A nanobody against Cryobacterium ketohydroxyglutarate aldolase

A loop valine, met by both a phenylalanine and a tryptophan of the starting nanobody, was the most distinctive residue of this site on ketohydroxyglutarate aldolase from Cryobacterium. The rest of the site was largely small polar and aliphatic side chains on strands, with acidic residues in the loops. All structures and outcomes here were computed, and none was measured experimentally.

Target sequence: MLNVSVVVDDGHADDLERVAERLRASGMAVDAVLGEVGIITGSVRPQDLAAVQEVEGVASVTADRTVRLEPPDSDIQ

Starting nanobody: QVQLQESGGGLVQPGGSLRLSCAASGSVSRILVMGWYRQVPGKERELVATIFNGGIKRFADSARGRFTISRGNAKNTVYLQMNNLKPEDTAVYYCWSLELGRRLRETWGQGTQVTVSS

In silico complex, binder last:
């Protein structure tokens, strides 16, 4: 699971709960809807990230990229 | 953890300008958004402006057209340029940040006083 934050575009700012429902339908586990800031946060499997990015009302998606996914350089062959 | 340090507040006449600065330090690589809230005594804090790590900027209606928000060259410093200031802009201005992570982490600055008075 990747931790993600979704910035909702200005055209859907009054309808964040509907955007959240679309995000859930596309595979995102929604943790919080931050209406004042215009963000929806939660988690998603890496394979579902592309679908979340295509949801109507999504301006951008930021994923937590600080998690080390691979071992150190010595394992790269 | 993120730490926030505000500066730039002060006393200014109506119609004047101020530039607030907020420097973030600590574990800044996960900051999703930085911005400014303000608070008049006896009222709730209200959002003024935000800037997301991707460059998207948002403004409250009261700030739109008069205030701008930007990042410094190091991207760990955010500036709020306030122009055409009015007495109703008098408040304590707080820098605020939100970190992406397993749990959202909010960080607040200590606040800087802005006073607009003739």
């Amino acid at each position: 699971m990747l931790n993600v934050s979704v910035v909702v575009d200005d055209g859907h700012a009054d309808d964040l709960e509907r955007v959240a429902e679309r995000l859930r339908a596309s595979g995102m586990a929604v943790d919080a809807v931050l209406g004042e800031v215009g963000i929806i946060t939660g988690s998603v499997r890496p394979q579902d990230l592309a679908a979340v990015q295509e949801v109507e009302g999504v301006a951008s998606v930021t994923a937590d990229r600080t998690v080390r996914l691979e071992p150190p350089d010595s394992d790269i062959q | 953890q993120v730490q926030l340090q505000e500066s730039g507040g002060g006393l200014v006449q109506p119609g004047g300008s101020l530039r607030l600065s907020c420097a973030a330090s600590g574990s800044v690589s996960r900051i999703l958004v930085m911005g400014w809230y303000r608070q008049v005594p006896g009222k709730e804090r209200e959002l003024v402006a935000t800037i997301f790590n991707g460059g998207i900027k948002r403004f409250a209606d009261s700030a739109r057209g008069r205030f701008t928000i930007s990042r410094g060259n190091a991207k760990n410093t955010v500036y709020l340029q306030m122009n055409n200031l009015k007495p109703e802009d008098t408040a304590v201005y707080y820098c605020w940040s939100l970190e992406l992570g397993r749990r959202l982490r909010e960080t607040w600055g200590q606040g800087t006083q802005v006073t607009v008075s003739s």

The valine was target V37. Binder W96 in CDR3 rested against it, and F52 in CDR2 covered it together with target V7 and I39. Binder R30 in CDR1 and R58 in CDR2 formed salt bridges with target D64 and D10, respectively, while L100 in CDR3 lay against target N3, V4, A63 and D64. Each design was made by mutating the current lead, initially this nanobody, and was compared with it.

The first design was R30E+L32K+R58K, which on this prediction would make binding weaker. The model could not place it reliably, so I could only reason from the old contacts. Glutamate at binder position 30 put a negative charge where arginine had paired with target D64, and lysine at 32 brought a charge to where leucine had met target S5 and T62. Either could have been costly, and the effect of R58K could not be separated from theirs.

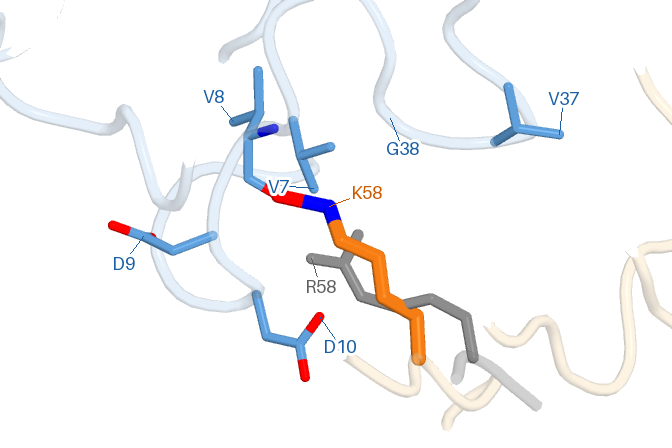
R58K near target V8, D9 and D10, with the old side chain in gray, the new one in orange and target residues in blue. The close-ups each come from a single predicted structure, whose polar contacts are dashed; only those that persist from model to model count as bonds in the text.

With W96E+G101N, the modelled association seemed to deteriorate, and no dependable pose emerged. A carboxylate was probably a poor substitute for the indole on target V37. Binder G101 had hydrogen-bonded to target N3 through its backbone, an arrangement that the less flexible asparagine might have disturbed.

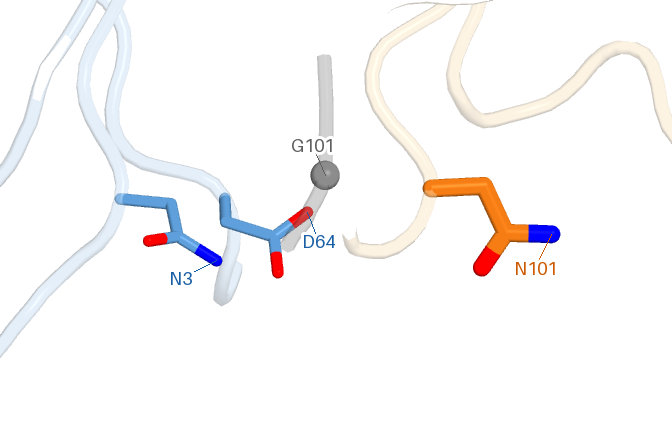
G101N with target N3 and D64.

For the L32A+L98R variant, the predicted strength of binding shrank, and its placement was uncertain. Alanine shortened the side chain that had reached target S5 and T62. Binder L98 had only grazed target L34 and I39, but those nonpolar neighbours would have offered an arginine little in return for shedding water.

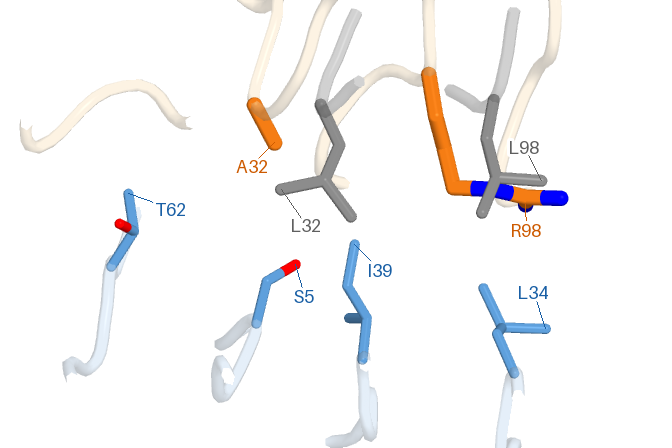
L98R and L32A with target S5, L34, I39 and T62.

Under R58F+L100M, the computed affinity moved downward, with no trustworthy geometry to inspect. Phenylalanine could supply neither the salt bridge from binder R58 to target D10 nor its hydrogen bond to the backbone of target V8. That was the likelier cost, although the more flexible methionine might also have fitted less well against target N3 and V4.

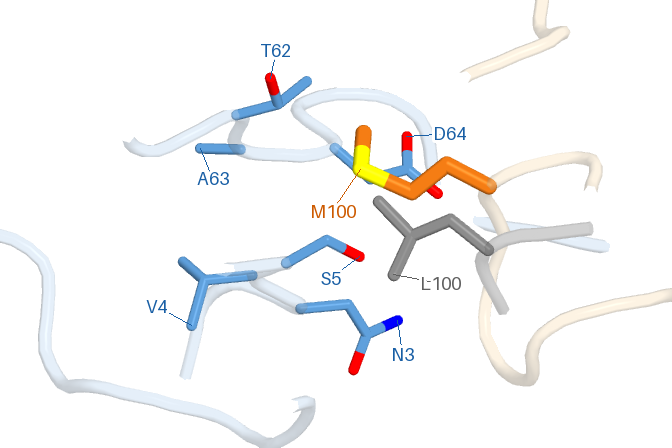
L100M with target N3, V4, A63 and D64.

Following F52L+L100G+L104E, the nanobody was expected to bind less tightly. Its pose was unresolved, but all three mutations took nonpolar surface from the interface. The ring over target V7, V37 and I39 was gone, as was the side chain beside target V4, and an acid replaced the leucine on target T41.

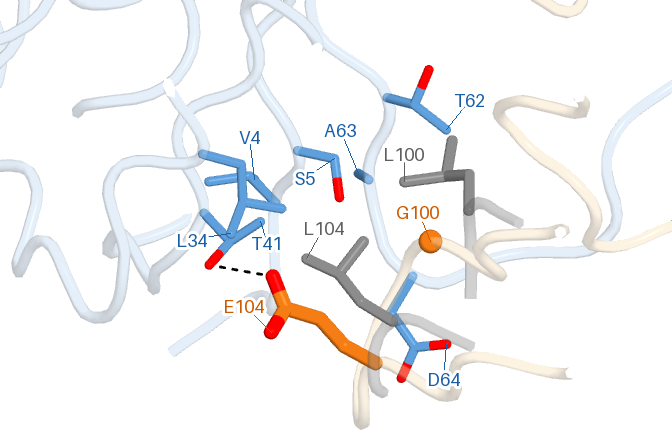
L100G and L104E with target V4, L34, T41 and D64.

In the presence of L32I+G54D+R102D, predicted binding appeared greatly enhanced, and this became the current lead. Binder G54 had made no lasting contact, whereas D54 hydrogen-bonded to target S60, whose hydroxyl is a natural partner for a carboxylate. Binder I32 touched the target more lightly than leucine had, and D102, like the arginine before it, only brushed target N3. Elsewhere, framework Y37 settled against target E36, and binder L100 reached target S5. The new hydrogen bond was an attractive explanation, but no design isolated it.

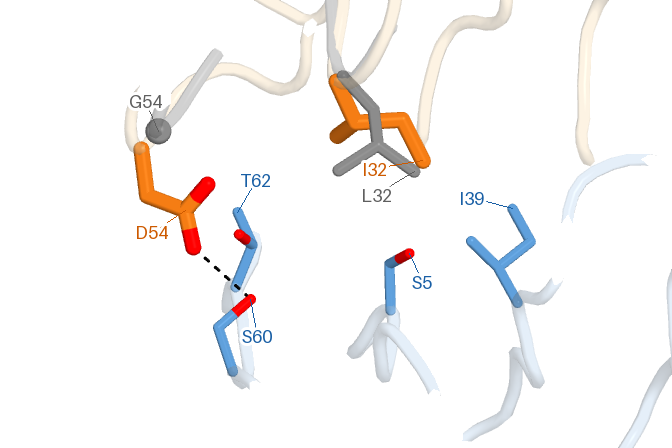
L32I and G54D with target S5, I39, S60 and T62.

Next came F52I+I56P+L100F, which on this prediction would make binding much weaker. No reliable complex was obtained. Isoleucine removed the flat aromatic face from target V7, V37 and I39, and proline may have distorted CDR2 where binder I56 had skimmed target V7, A59 and S60. The phenylalanine at 100 could not be judged in that company.

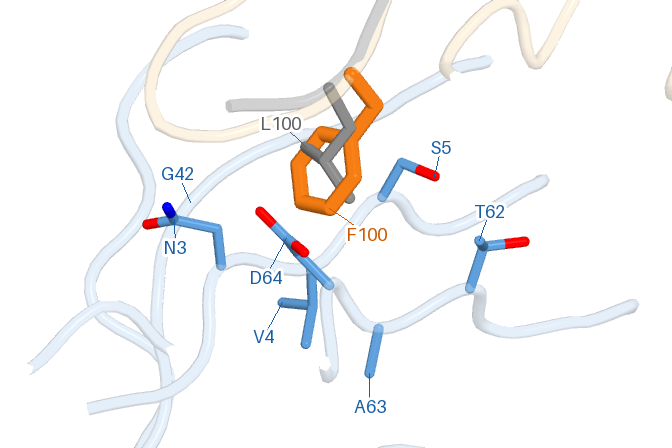
L100F with target N3, V4, S5 and D64.

With R58K+L100W, the modelled association seemed to improve, and both mutations were carried forward. Binder K58 kept the salt bridge to target D10 and the hydrogen bond to the target V8 backbone, though it lost the arginine's packing against that aspartate. Binder W100 retained the leucine's contacts with target N3, V4, S5 and D64 and extended to target T41. The broader indole plausibly outweighed the loss of the hydrogen bond from binder G101 to target N3 and of the contact between binder L104 and target L34, although lysine may have contributed too.

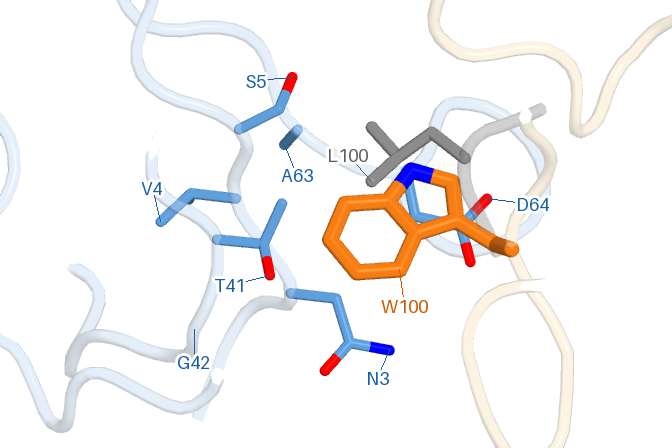
L100W with target N3, V4, S5, T41 and D64.

For the N53D+L98M+W100L variant, the computed strength of binding fell. Returning to leucine at 100 gave up target T41 while the hydrogen bond from binder G101 came back. Binder M98 now lay against target L34, and D53 lost the asparagine's faint touch on target T62. The gains evidently did not compensate, which was consistent with a preference for tryptophan without proving it.

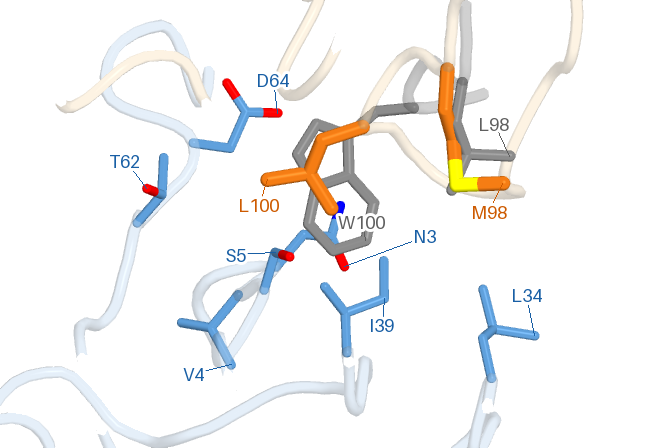
W100L and L98M with target N3, V4, L34 and I39.

Under F52Y+K58M+W100F, the predicted affinity moved sharply downward, and the nanobody could not be placed with confidence. Methionine lacked the charged amine with which binder K58 had engaged target D10 and the backbone of target V8. The design also shrank the ring at 100 and brought a hydroxyl to the nonpolar patch around target V37, so several causes were possible.

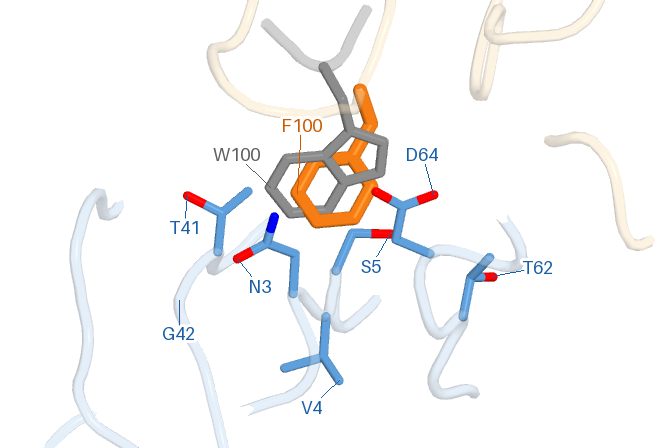
W100F with target N3, V4, T41 and D64.

Following F52Y+W96F+L104T, the nanobody was expected to bind far less tightly. Binder Y52 stayed on target V7 and I39 but exchanged packing against target V37 for a hydrogen bond to its backbone. The smaller F96 still met that valine, while T104 contacted target L34 instead of T41. Binder V33 gained contact with target I39, and at target E36 a salt bridge from framework R45 appeared as the packing from L47 vanished. My inference was that the new polar contacts did not repay poorer coverage of target V37 and T41.

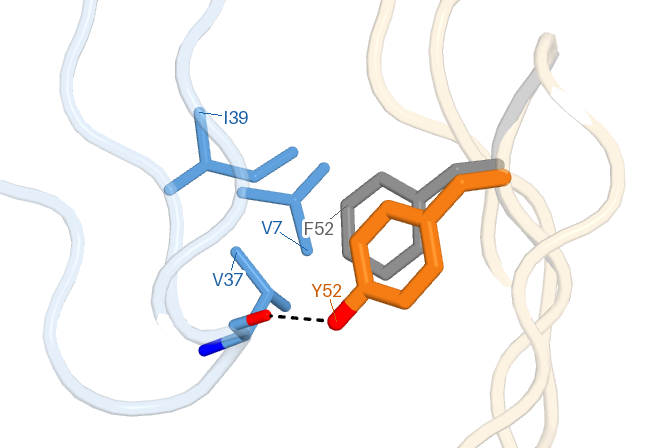
F52Y with target V7, V37 and I39.

In the presence of S29Y+R30N, modelled binding appeared diminished. Binder R30 had paired with target D64 and hydrogen-bonded to target T66, whereas the short, neutral N30 scarcely reached the aspartate, and Y29 found no steady partner. Binder W100 also shifted, leaving target S5 and D64 for contact with target D31 and a hydrogen bond to the target V4 backbone. Losing the salt bridge was the simplest reading.

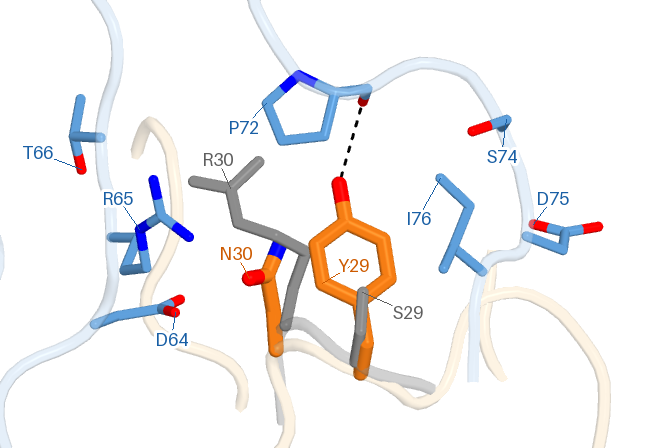
S29Y and R30N with target D64, R65 and T66.

R30F+F52A, on this prediction, would make binding much weaker. There was no convincing pose, but the design had removed both the charge facing target D64 and the ring covering target V7, V37 and I39. It probably undermined two separate parts of the interface at once.

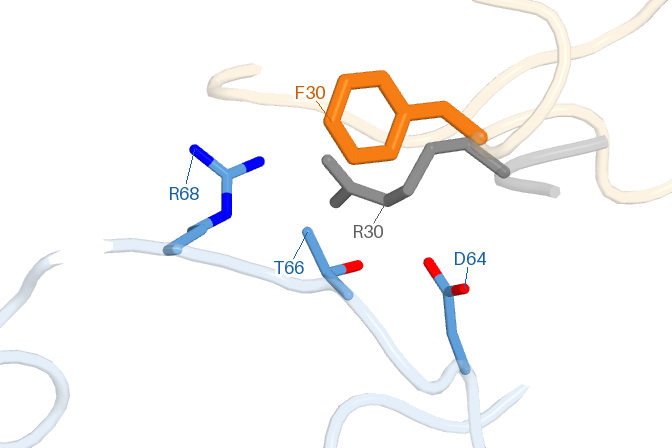
R30F with target D64, T66 and R68.

With I32V+D54Q, the computed association seemed to deteriorate. Binder V32 touched target S5 and I39 as lightly as isoleucine had, while Q54 kept a hydrogen bond to target S60 and added one to target T62, where the aspartate had only packed. Binder W100 slipped off target S5, but the contacts did not clearly explain the decline.

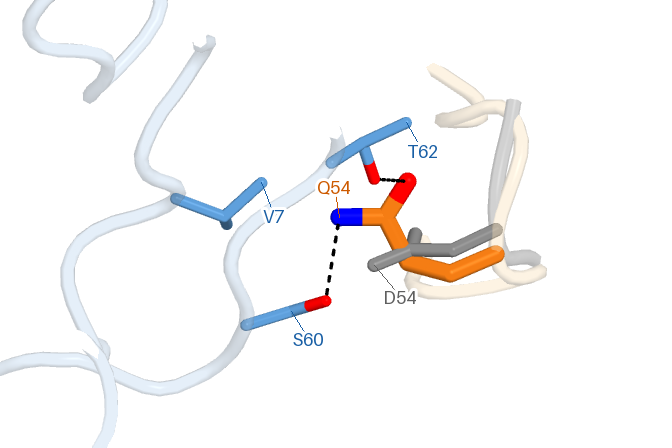
D54Q with target V7, S60 and T62.

For the I32L+W100L variant, the predicted strength of binding shrank greatly. Both positions had reverted to their starting residues. Binder L32 regained target S5 and T62, and G101 recovered its hydrogen bond to target N3. However, L100 now lay on target T62, A63 and D64, away from target N3, V4, S5 and T41. This again suggested that the indole's reach across the strands mattered, though the change at 32 may have shared the blame.

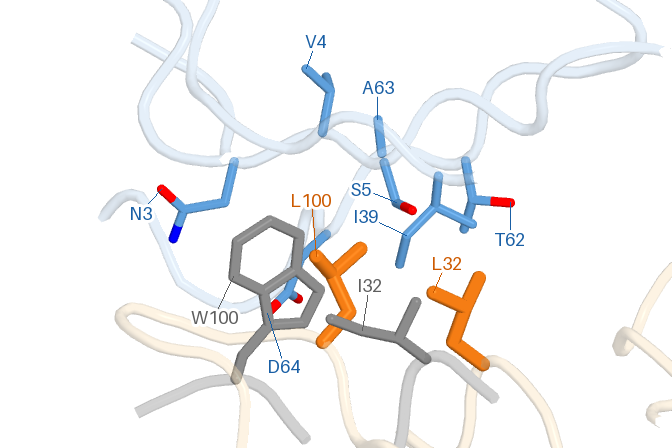
W100L and I32L with target N3, V4, S5, T62 and D64.

Under N53S+E99Q, the computed affinity moved upward, and this became the current lead. Binder S53 only grazed target T62, as asparagine had, and position 99 made no steady contact before or after. Target S5 gained packing from binder I32 and lost it from W100. These small changes did not account for the gain, which might have come from loop conformation or from removing a negative charge near an acidic target.

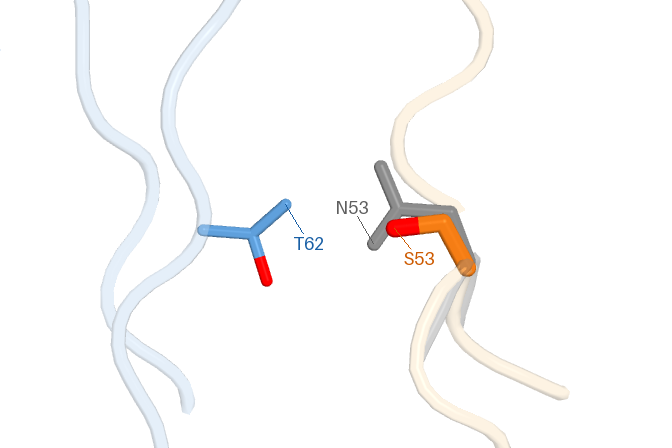
N53S with target T62.

That last design was the best overall, with predicted binding far better than at the start and a confidently modelled interface. It carried L32I+N53S+G54D+R58K+E99Q+L100W+R102D.

Final nanobody: QVQLQESGGGLVQPGGSLRLSCAASGSVSRIIVMGWYRQVPGKERELVATIFSDGIKKFADSARGRFTISRGNAKNTVYLQMNNLKPEDTAVYYCWSLQWGDRLRETWGQGTQVTVSS

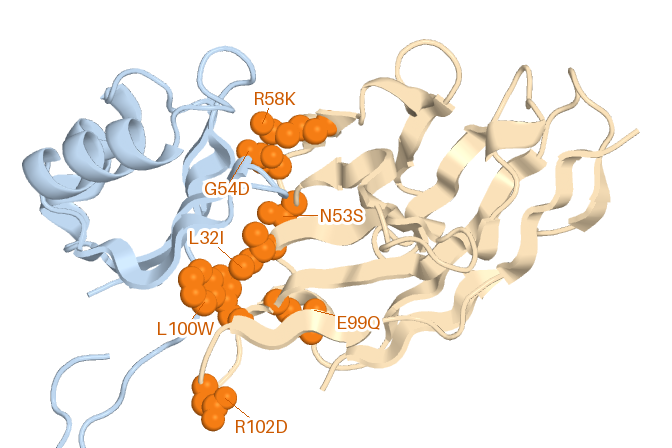
The final complex, with the target in pale blue, the binder in pale orange and side chains that differ from the start as orange spheres.

Taken together, the predictions favored aromatic packing flanked by positive charges. Binder F52 and W96 covered the nonpolar patch around target V37, and W100 spanned target N3, V4, T41 and D64, with L104 also on that threonine. Long basic side chains suited the acidic loops: arginine at binder position 30 for target D64 and T66, and lysine or arginine at 58 for target D10 and the target V8 backbone. The best design also had aspartate at 54 for target S60, isoleucine at 32 on target S5, isoleucine at 56 on target V7 and A59, and framework Y37 and L47 against target E36.

The predictions disfavored designs that removed either positive charge, replaced binder F52 even with tyrosine, shrank either interface tryptophan, or put charges in place of nonpolar packing residues. Extra hydrogen bonds were no guarantee of improvement. Because mutations always came in groups, these preferences remained inferences, best supported at binder positions 30, 52, 58 and 100, where several designs pointed the same way.